# An antibody Fv against a Pirellulaceae core-binding domain protein

A tryptophan on a helix studded with acidic side chains is the landmark of this site. It belongs to the target, a core-binding (CB) domain-containing protein from Pirellulaceae, and the sequence here may be just one domain of that protein. The binder is an antibody Fv with a heavy chain (HC) and a light chain (LC). All structures and binding outcomes below come from computation, and none has been measured.

Target: MPTSLESLVTKYLRSGNPAQRTREEYLTTLRKWSRWDGAVPLEELGRKEIREFLDWVHEDAATRQGTNPGRTANKIRSHLRAALSWA

Starting design: VH: QVQLQQSGAELVKPGASVKLSCTPSGFTFTSHRYQWVKQRPEQGLEWIGRIFPRYGRIKYDPKFQGKATITADTSSNTAYLQLSSLTSEDTAVYYCASLYYRPESDEMSEYWGQGTTVTVSS VL: DIEMTQSPSSLGVSVGEKVTMSCKSSQNLNDVYNILASVAWYQQKPGQSPKLLIYWGSTRASGVPDRFTGTGSGTDFTLTISSVKAEDLAVYYCQQFYGNVSTFGAGTKLELK

The predicted pose of the binder on its target:
Amino acid sequence: MPTSLESLVTKYLRSGNPAQRTREEYLTTLRKWSRWDGAVPLEELGRKEIREFLDWVHEDAATRQGTNPGRTANKIRSHLRAALSWA
Amino acid sequence: QVQLQQSGAELVKPGASVKLSCTPSGFTFTSHRYQWVKQRPEQGLEWIGRIFPRYGRIKYDPKFQGKATITADTSSNTAYLQLSSLTSEDTAVYYCASLYYRPESDEMSEYWGQGTTVTVSS
Amino acid sequence: DIEMTQSPSSLGVSVGEKVTMSCKSSQNLNDVYNILASVAWYQQKPGQSPKLLIYWGSTRASGVPDRFTGTGSGTDFTLTISSVKAEDLAVYYCQQFYGNVSTFGAGTKLELK
């Protein structure tokens, strides 16, 4: 059983064999997670940790031209939900 | 213009405490992380820790736990480093550096303060 | 803590020379996809604050001249200056930011011969 979110998502992607573009989108989510100061092991991962991570991404997207912050955060949420539900 | 202004030099006695400040301008205080770095005279850089004020996340090098306390005050847009139980080993320049990491692009930027000299004299 | 070992401790150079300096980590610093290494390089001139040169192992920070190049992966990292200028005389530090605790190397001092 994976002990980190990175390992879980990696295992999920291998099991589903998704298209390259989809894989790249999940890898982008993992890079953001790796730079998130609130990252914790899976056994400590709760709703608060995920909400703060998504808020952090939302706030950055809000500072960029041509982005929809809610859409950006929702895509990342869907990646995390898919991997966590699969496990 | 981006700038991190650090508080002035400190001359203190062993056993005392000191609280150093770092006040940024030119960007939103809570969008950045603030790290503290120690440099003893003619020595290298030592990472003390980092705070992300928006989320209240704080990390320390274990070597500085019990010595250093990092805080932030969002009402004054200021990050702080408190050093306790001062000894001659604490004589150093202390730098504050802000880190902005853009999660959408993996771009990073850092801005450094001018440093605060702390001299502990017996 | 992850140790960062820099070598050499100092280098004498002439303007125009190509120089390299090394940083070795006690642990692999690549992400799981071997794309980005959590390594940064800093320049510190006498009496000044450090300045970020390179992050992610090889990405130049804004405004950094392209004569500065970071390379390497895993545990072995190199900073190269393709043609040294007088303004490049400084101490250079590597830093890992892989884990929750960051560490710096001891530095490489670049001096004029």

Numbering runs sequentially along each chain and follows no antibody scheme. Binder residues carry HC or LC, and unprefixed residues are the target's. The landmark tryptophan is W56. Each mutant is compared with the baseline, the best design so far, which at first is the starting design.

## Heavy-chain arginines

Swapping R to F at HC position 33 lowers predicted affinity. The arginine, in CDR-H1, forms a salt bridge with D37 in a target loop and hydrogen bonds to the backbone of R35. Phenylalanine can do neither and finds no lasting contact, which suggests that this spot needs a charged hydrogen-bond donor.

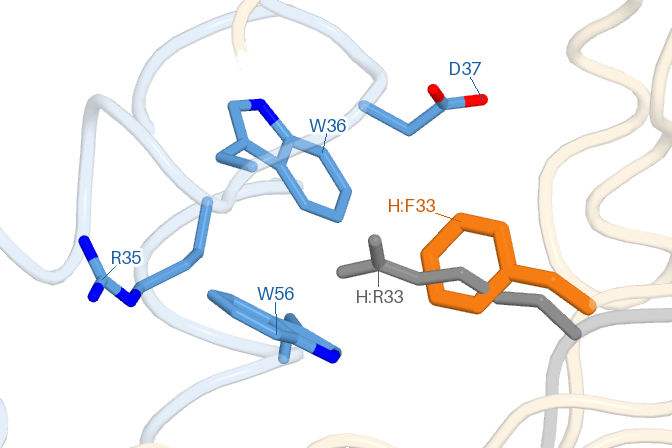
R to F at HC 33 near R35, W36, D37 and W56, with the old side chain gray, the new one orange and target residues blue. These views use one predicted model apiece and draw its polar contacts as dashes; the description keeps to bonds found in a majority of the models.

As a result of swapping R to K at HC position 102, predicted affinity decreases. This CDR-H3 arginine pairs with D60 and hydrogen bonds to T63, despite the like charge of R64 nearby. Lysine keeps the charge but holds neither partner, so the reach and forked tip of arginine probably matter.

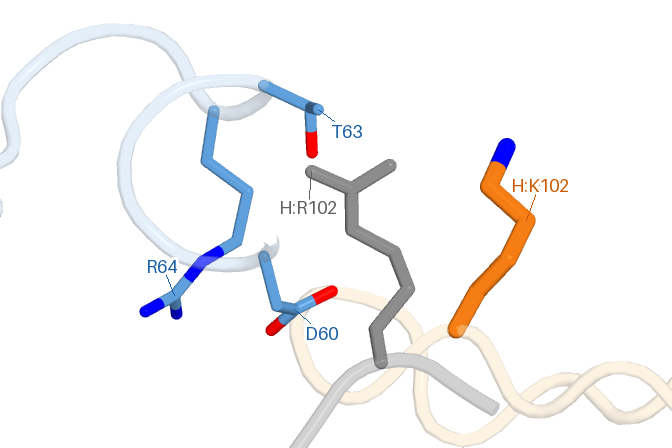
R to K at HC 102, shown with D60, T63 and R64.

With R to E at HC position 57, modelled binding appears greatly diminished. The CDR-H2 arginine lies against G38 and forms a salt bridge with E52, close to K48. The mutant cannot be placed reliably on the target, so its contacts are unknown. A likely cause is that glutamate turns the attraction to E52 into repulsion.

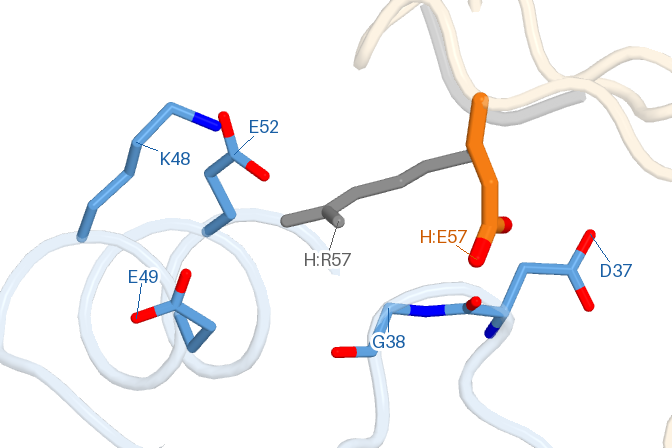
R to E at HC 57, laid onto the earlier design's pose beside D37, G38, K48, E49 and E52.

## The CDR-H3 tip and the D37 loop

The mutant with P to R at HC position 103 is one to drop, with far weaker predicted binding. Proline nestles against K32, W56, V57 and D60, and its ring restricts the backbone of CDR-H3. With arginine, no dependable complex emerges. A long, charged side chain plausibly sacrifices both the close fit and the loop shape.

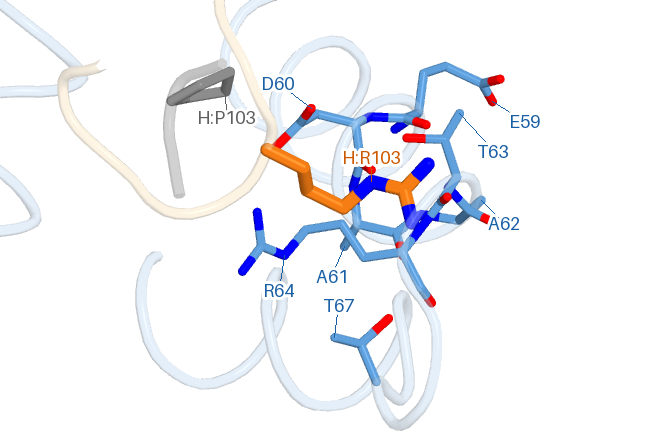
P to R at HC 103, laid onto the earlier design's pose near E59, D60, T63 and R64.

Swapping R to Y at HC position 33 sharply lowers predicted affinity, and the position of the binder becomes uncertain. Tyrosine offers a hydroxyl, but like phenylalanine it cannot replace the salt bridge to D37. Both rings fare worse than arginine, though the contacts do not explain why tyrosine costs more.

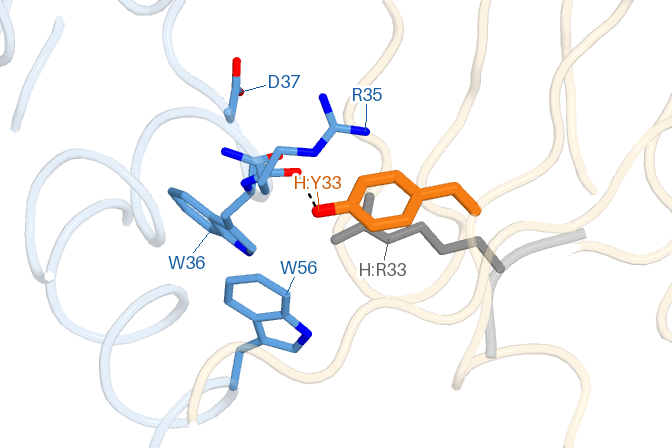
R to Y at HC 33, shown with R35, W36, D37 and W56.

As a result of P to E at HC position 103, predicted affinity falls steeply. Again there is no trustworthy binding geometry. Since either charge does badly here, the likelier explanation is the loss of a compact, rigid residue against W56 and V57.

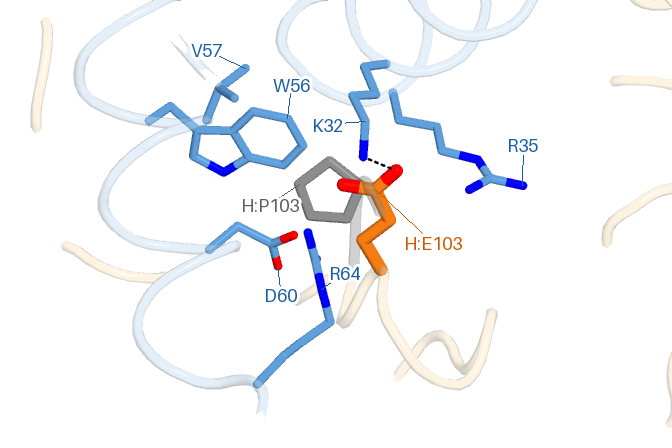
P to E at HC 103, among K32, R35, W56, V57, D60 and R64.

With E to D at HC position 104, modelled binding appears enhanced. Glutamate forms a salt bridge with K32 but only rests against R64. The shorter aspartate pairs with both, which seems to outweigh its closeness to D60.

Other contacts shift too. HC R57 gains W36 and a salt bridge to D37, LC D31 pairs with R31, and HC R33 and HC R50 lose their bridges to D37. The gain may therefore not be wholly local. This mutant becomes the baseline.

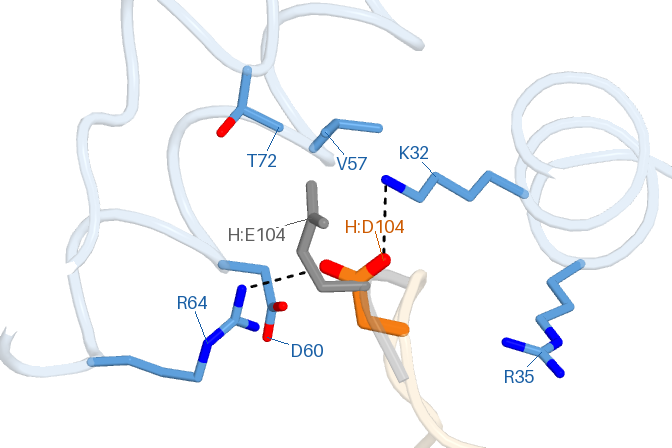
E to D at HC 104, with K32, R35, D60 and R64 among the residues drawn.

## Around the target tryptophans

The mutant with F to Y at HC position 52 is one to discard, as it is predicted to bind far worse. Phenylalanine in CDR-H2 sits against both W36 and W56. Tyrosine keeps W36 but trades its nonpolar contact with W56 for a hydrogen bond. Meanwhile HC R54 loses D55 and E59, and HC Y55 loses its hydrogen bond to D55. The added hydroxyl apparently disturbs a snug aromatic fit and the neighbors that depend on it.

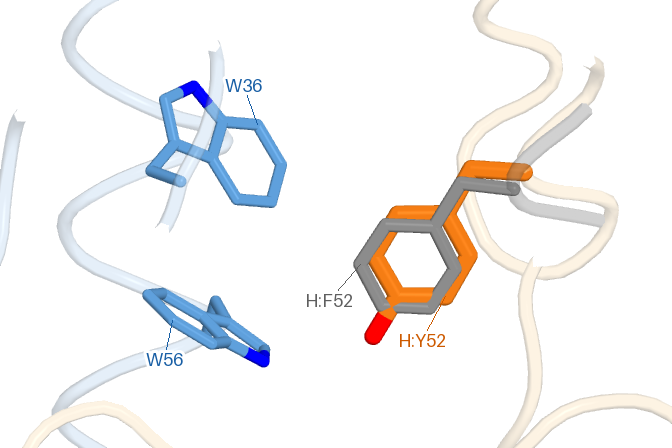
F to Y at HC 52, beside W36 and W56.

Swapping Y to K at HC position 101 raises predicted affinity. The CDR-H3 tyrosine leans on R35 and W56 and hydrogen bonds to the R35 backbone, and lysine retains only that bond. Elsewhere, HC R50 regains D37 and HC R57 adds a salt bridge to E49, while HC R102 lets go of T63.

The local contacts alone do not explain the gain. Removing the ring may let the heavy chain settle better against the acidic residues. The swap joins HC D104 in the baseline.

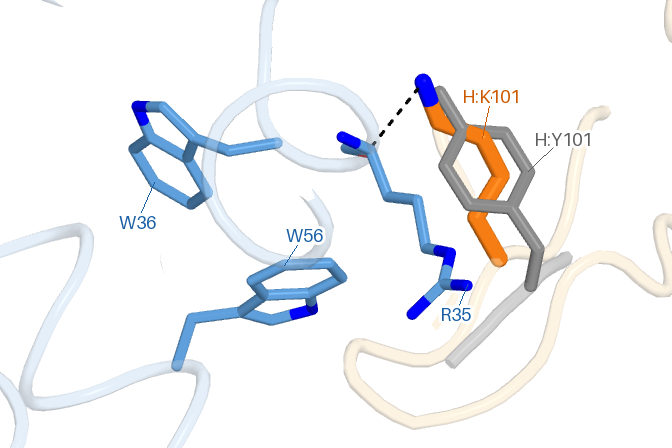
Y to K at HC 101, shown with R35, W36 and W56.

## CDR-L1 beside the helix end

As a result of D to W at LC position 31, predicted affinity increases. Aspartate makes a salt bridge with R31, whereas tryptophan spreads across E6, W33, S34, G38 and A39, where a helix runs into the loop. LC Y33 also picks up L30, though LC V32 loses it and HC D106 loses its bridge to R31.

Covering this patch with a broad ring is probably worth more than the ion pairs given up. The baseline now carries HC K101, HC D104 and LC W31.

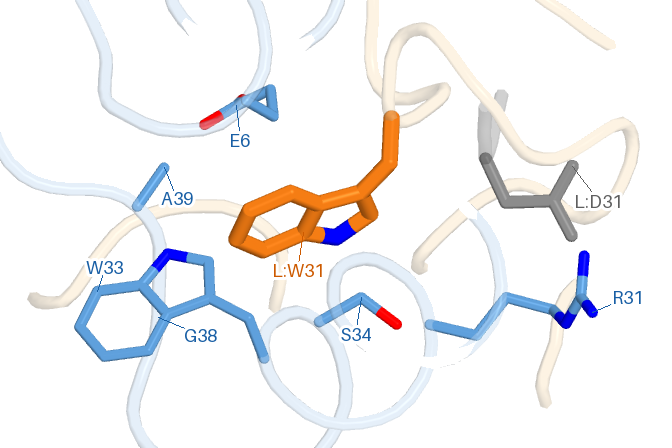
D to W at LC 31, among E6, R31, W33, S34, G38 and A39.

## CDR-H2 and the acidic face

With Y to E at HC position 55, modelled binding appears much diminished. Tyrosine lies against W36, E52, D55 and W56, with hydrogen bonds to D55 and the W56 backbone. Glutamate keeps only the contacts with W36 and E52, and HC R57 loses W36 and E49. The swap removes a ring and adds negative charge to an acidic neighborhood, and either could account for the loss.

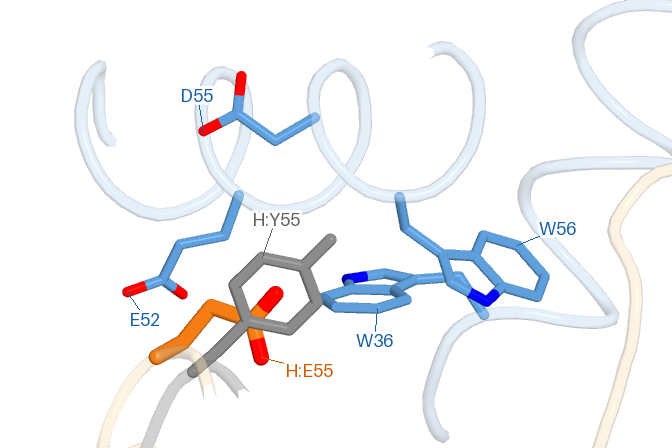
Y to E at HC 55, shown with W36, E52, D55 and W56.

The mutant with R to Y at HC position 57 is one to drop, with weaker predicted binding. In this baseline the arginine rests on W36 and forms salt bridges with D37, E49 and E52. Tyrosine still touches W36 and hydrogen bonds to D37 and E49, but E52 is lost, as are the bridges from HC R33 and HC K59 to D37. Neutral hydrogen bonds seem a poor substitute for a positive charge in this cluster.

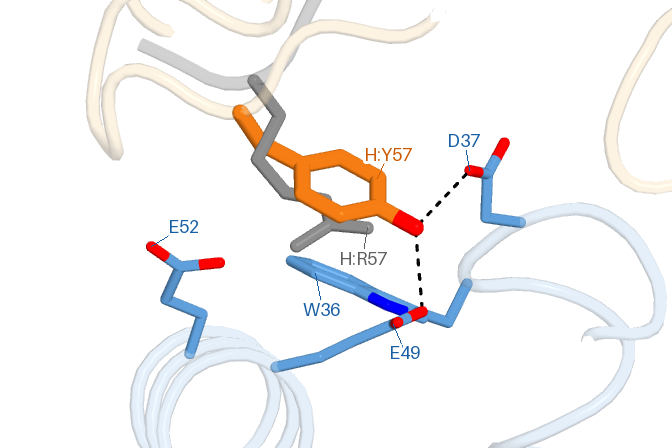
R to Y at HC 57, beside W36, D37, E49 and E52.

## The rim of the interface

Swapping Y to H at HC position 100 leaves predicted affinity about the same. The tyrosine hydrogen bonds to D60 in the starting design but only grazes it in this baseline, and histidine makes no persistent contact. There seems to be little to lose here, and the baseline keeps tyrosine.

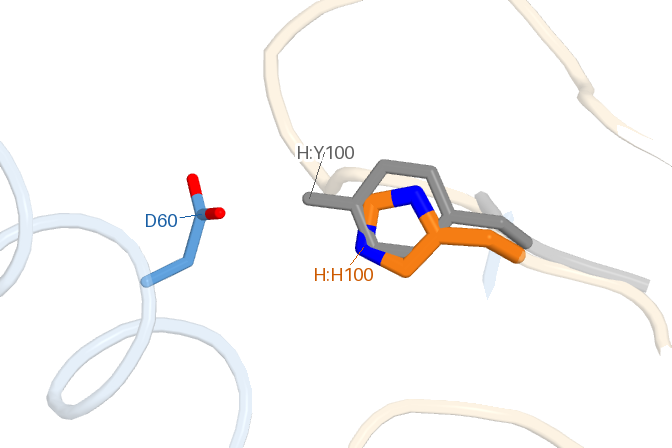
Y to H at HC 100, shown with D60.

After Y to D at LC position 33, predicted affinity roughly holds. The CDR-L1 tyrosine touches E6, L27 and L30, while aspartate engages nothing steadily. LC I35 picks up L30 and R31, which may compensate. The swap is not carried forward.

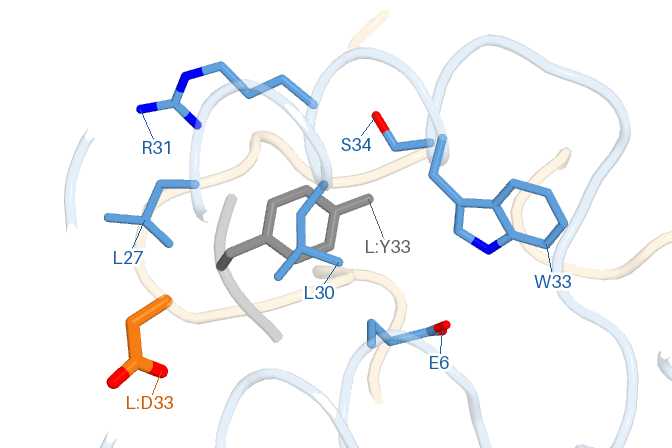
Y to D at LC 33, near E6, L27, L30, R31, W33 and S34.

With Y to Q at LC position 33, modelled binding appears largely unaffected. Glutamine keeps L30, gives up L27 and makes a backbone hydrogen bond with E6. Taken with the aspartate mutant, this suggests that the ring contributes little overall. The baseline is unchanged.

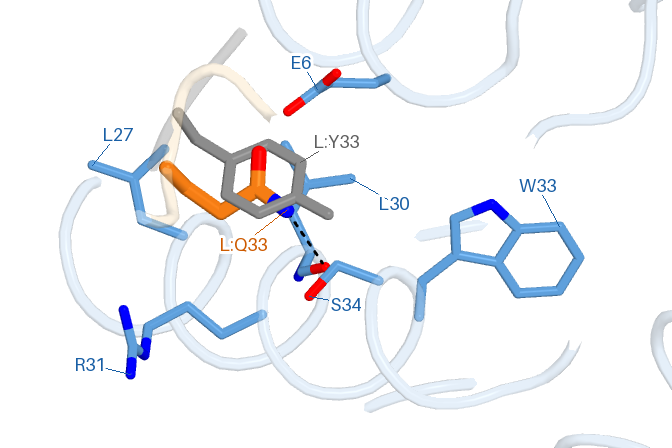
Y to Q at LC 33, near E6, L27, L30, R31, W33 and S34.

## CDR-H3 and CDR-H2 along the helices

The mutant with S to I at HC position 105 is one to discard, with far weaker predicted binding. The CDR-H3 serine makes a backbone hydrogen bond with R35, and the isoleucine mutant gives no reliable placement. A backbone bond could in principle survive the swap, so the bulky, branched side chain may be crowding the loop or changing its shape.

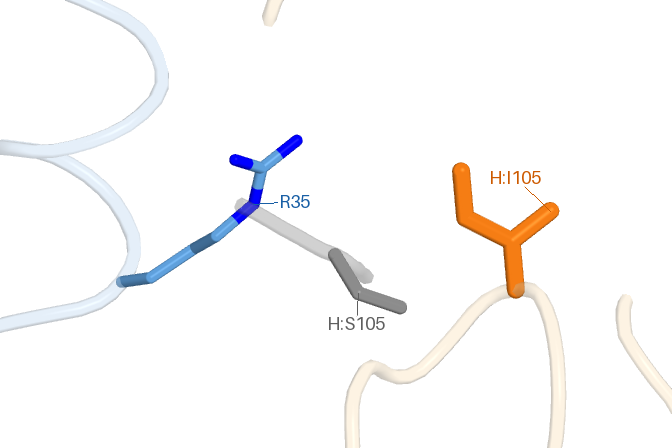
S to I at HC 105, laid onto the earlier design's pose beside R35.

Swapping Y to F at HC position 55 keeps predicted affinity about level. Phenylalanine preserves the contacts with W36, E52, D55 and W56 while giving up the hydrogen bonds. Set against the glutamate mutant, this points to the uncharged ring as the useful part and the hydroxyl as dispensable. Tyrosine stays in the baseline.

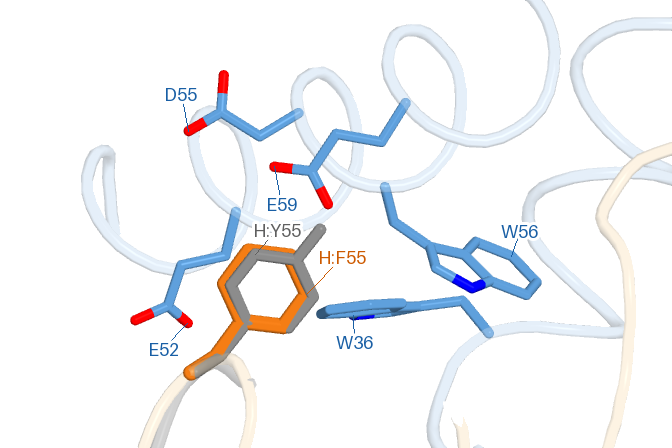
Y to F at HC 55, shown with W36, E52, D55, W56 and E59.

As a result of R to S at HC position 57, predicted affinity decreases. Serine keeps none of the arginine's contacts with W36, D37, E49 and E52, and HC R33 also loses its bridge to D37. Both neutral replacements do worse than arginine, and glutamate does far worse against its earlier baseline. That pattern fits a need for positive charge.

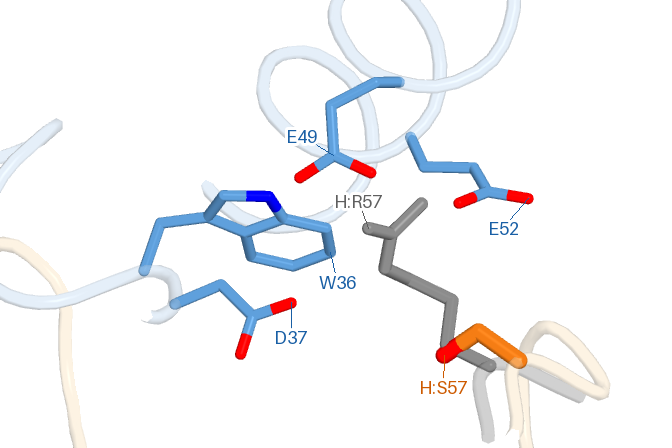
R to S at HC 57, beside W36, D37, E49 and E52.

## The interface as a whole

The best design carries E to D at HC position 104, Y to K at HC position 101 and D to W at LC position 31. It is predicted to bind far better than the starting design, and its interface is modelled with confidence.

Final design: VH: QVQLQQSGAELVKPGASVKLSCTPSGFTFTSHRYQWVKQRPEQGLEWIGRIFPRYGRIKYDPKFQGKATITADTSSNTAYLQLSSLTSEDTAVYYCASLYKRPDSDEMSEYWGQGTTVTVSS VL: DIEMTQSPSSLGVSVGEKVTMSCKSSQNLNWVYNILASVAWYQQKPGQSPKLLIYWGSTRASGVPDRFTGTGSGTDFTLTISSVKAEDLAVYYCQQFYGNVSTFGAGTKLELK

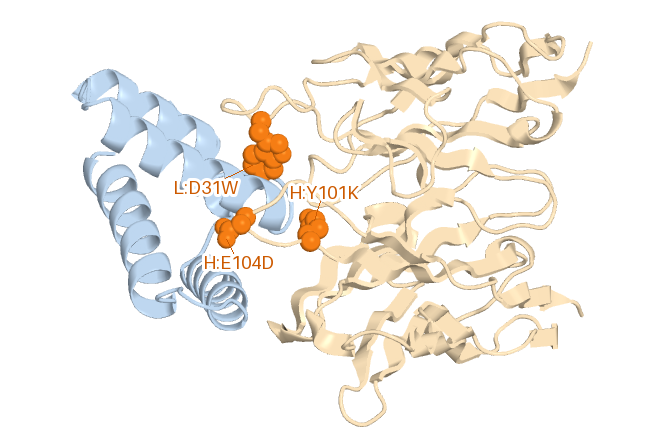
The final complex, with the target pale blue, the binder pale orange and the side chains that differ from the start as orange spheres.

The predictions favor an aromatic center with matched charges around it. Against W36 and W56, they favor phenylalanine at HC 52 and either tyrosine or phenylalanine at HC 55. The acidic residues call for arginines: HC 57 for D37, E49 and E52, HC 33 for D37, and HC 102 for D60.

In the rest of CDR-H3, the preferred residues are lysine at HC 101 by the R35 backbone, proline at HC 103 against W56 and V57, aspartate at HC 104 between K32 and R64, and a small serine at HC 105. On the light chain, tryptophan at LC 31 is favored for the patch around W33 and S34. HC 100 and LC 33 tolerate the swaps tried.

The predictions argue against acidic residues at HC 55 or HC 57, a hydroxyl on the ring at HC 52, charged side chains at HC 103 and branched bulk at HC 105. They also disfavor replacing the arginines at HC 33, HC 57 and HC 102, even with lysine in the last case.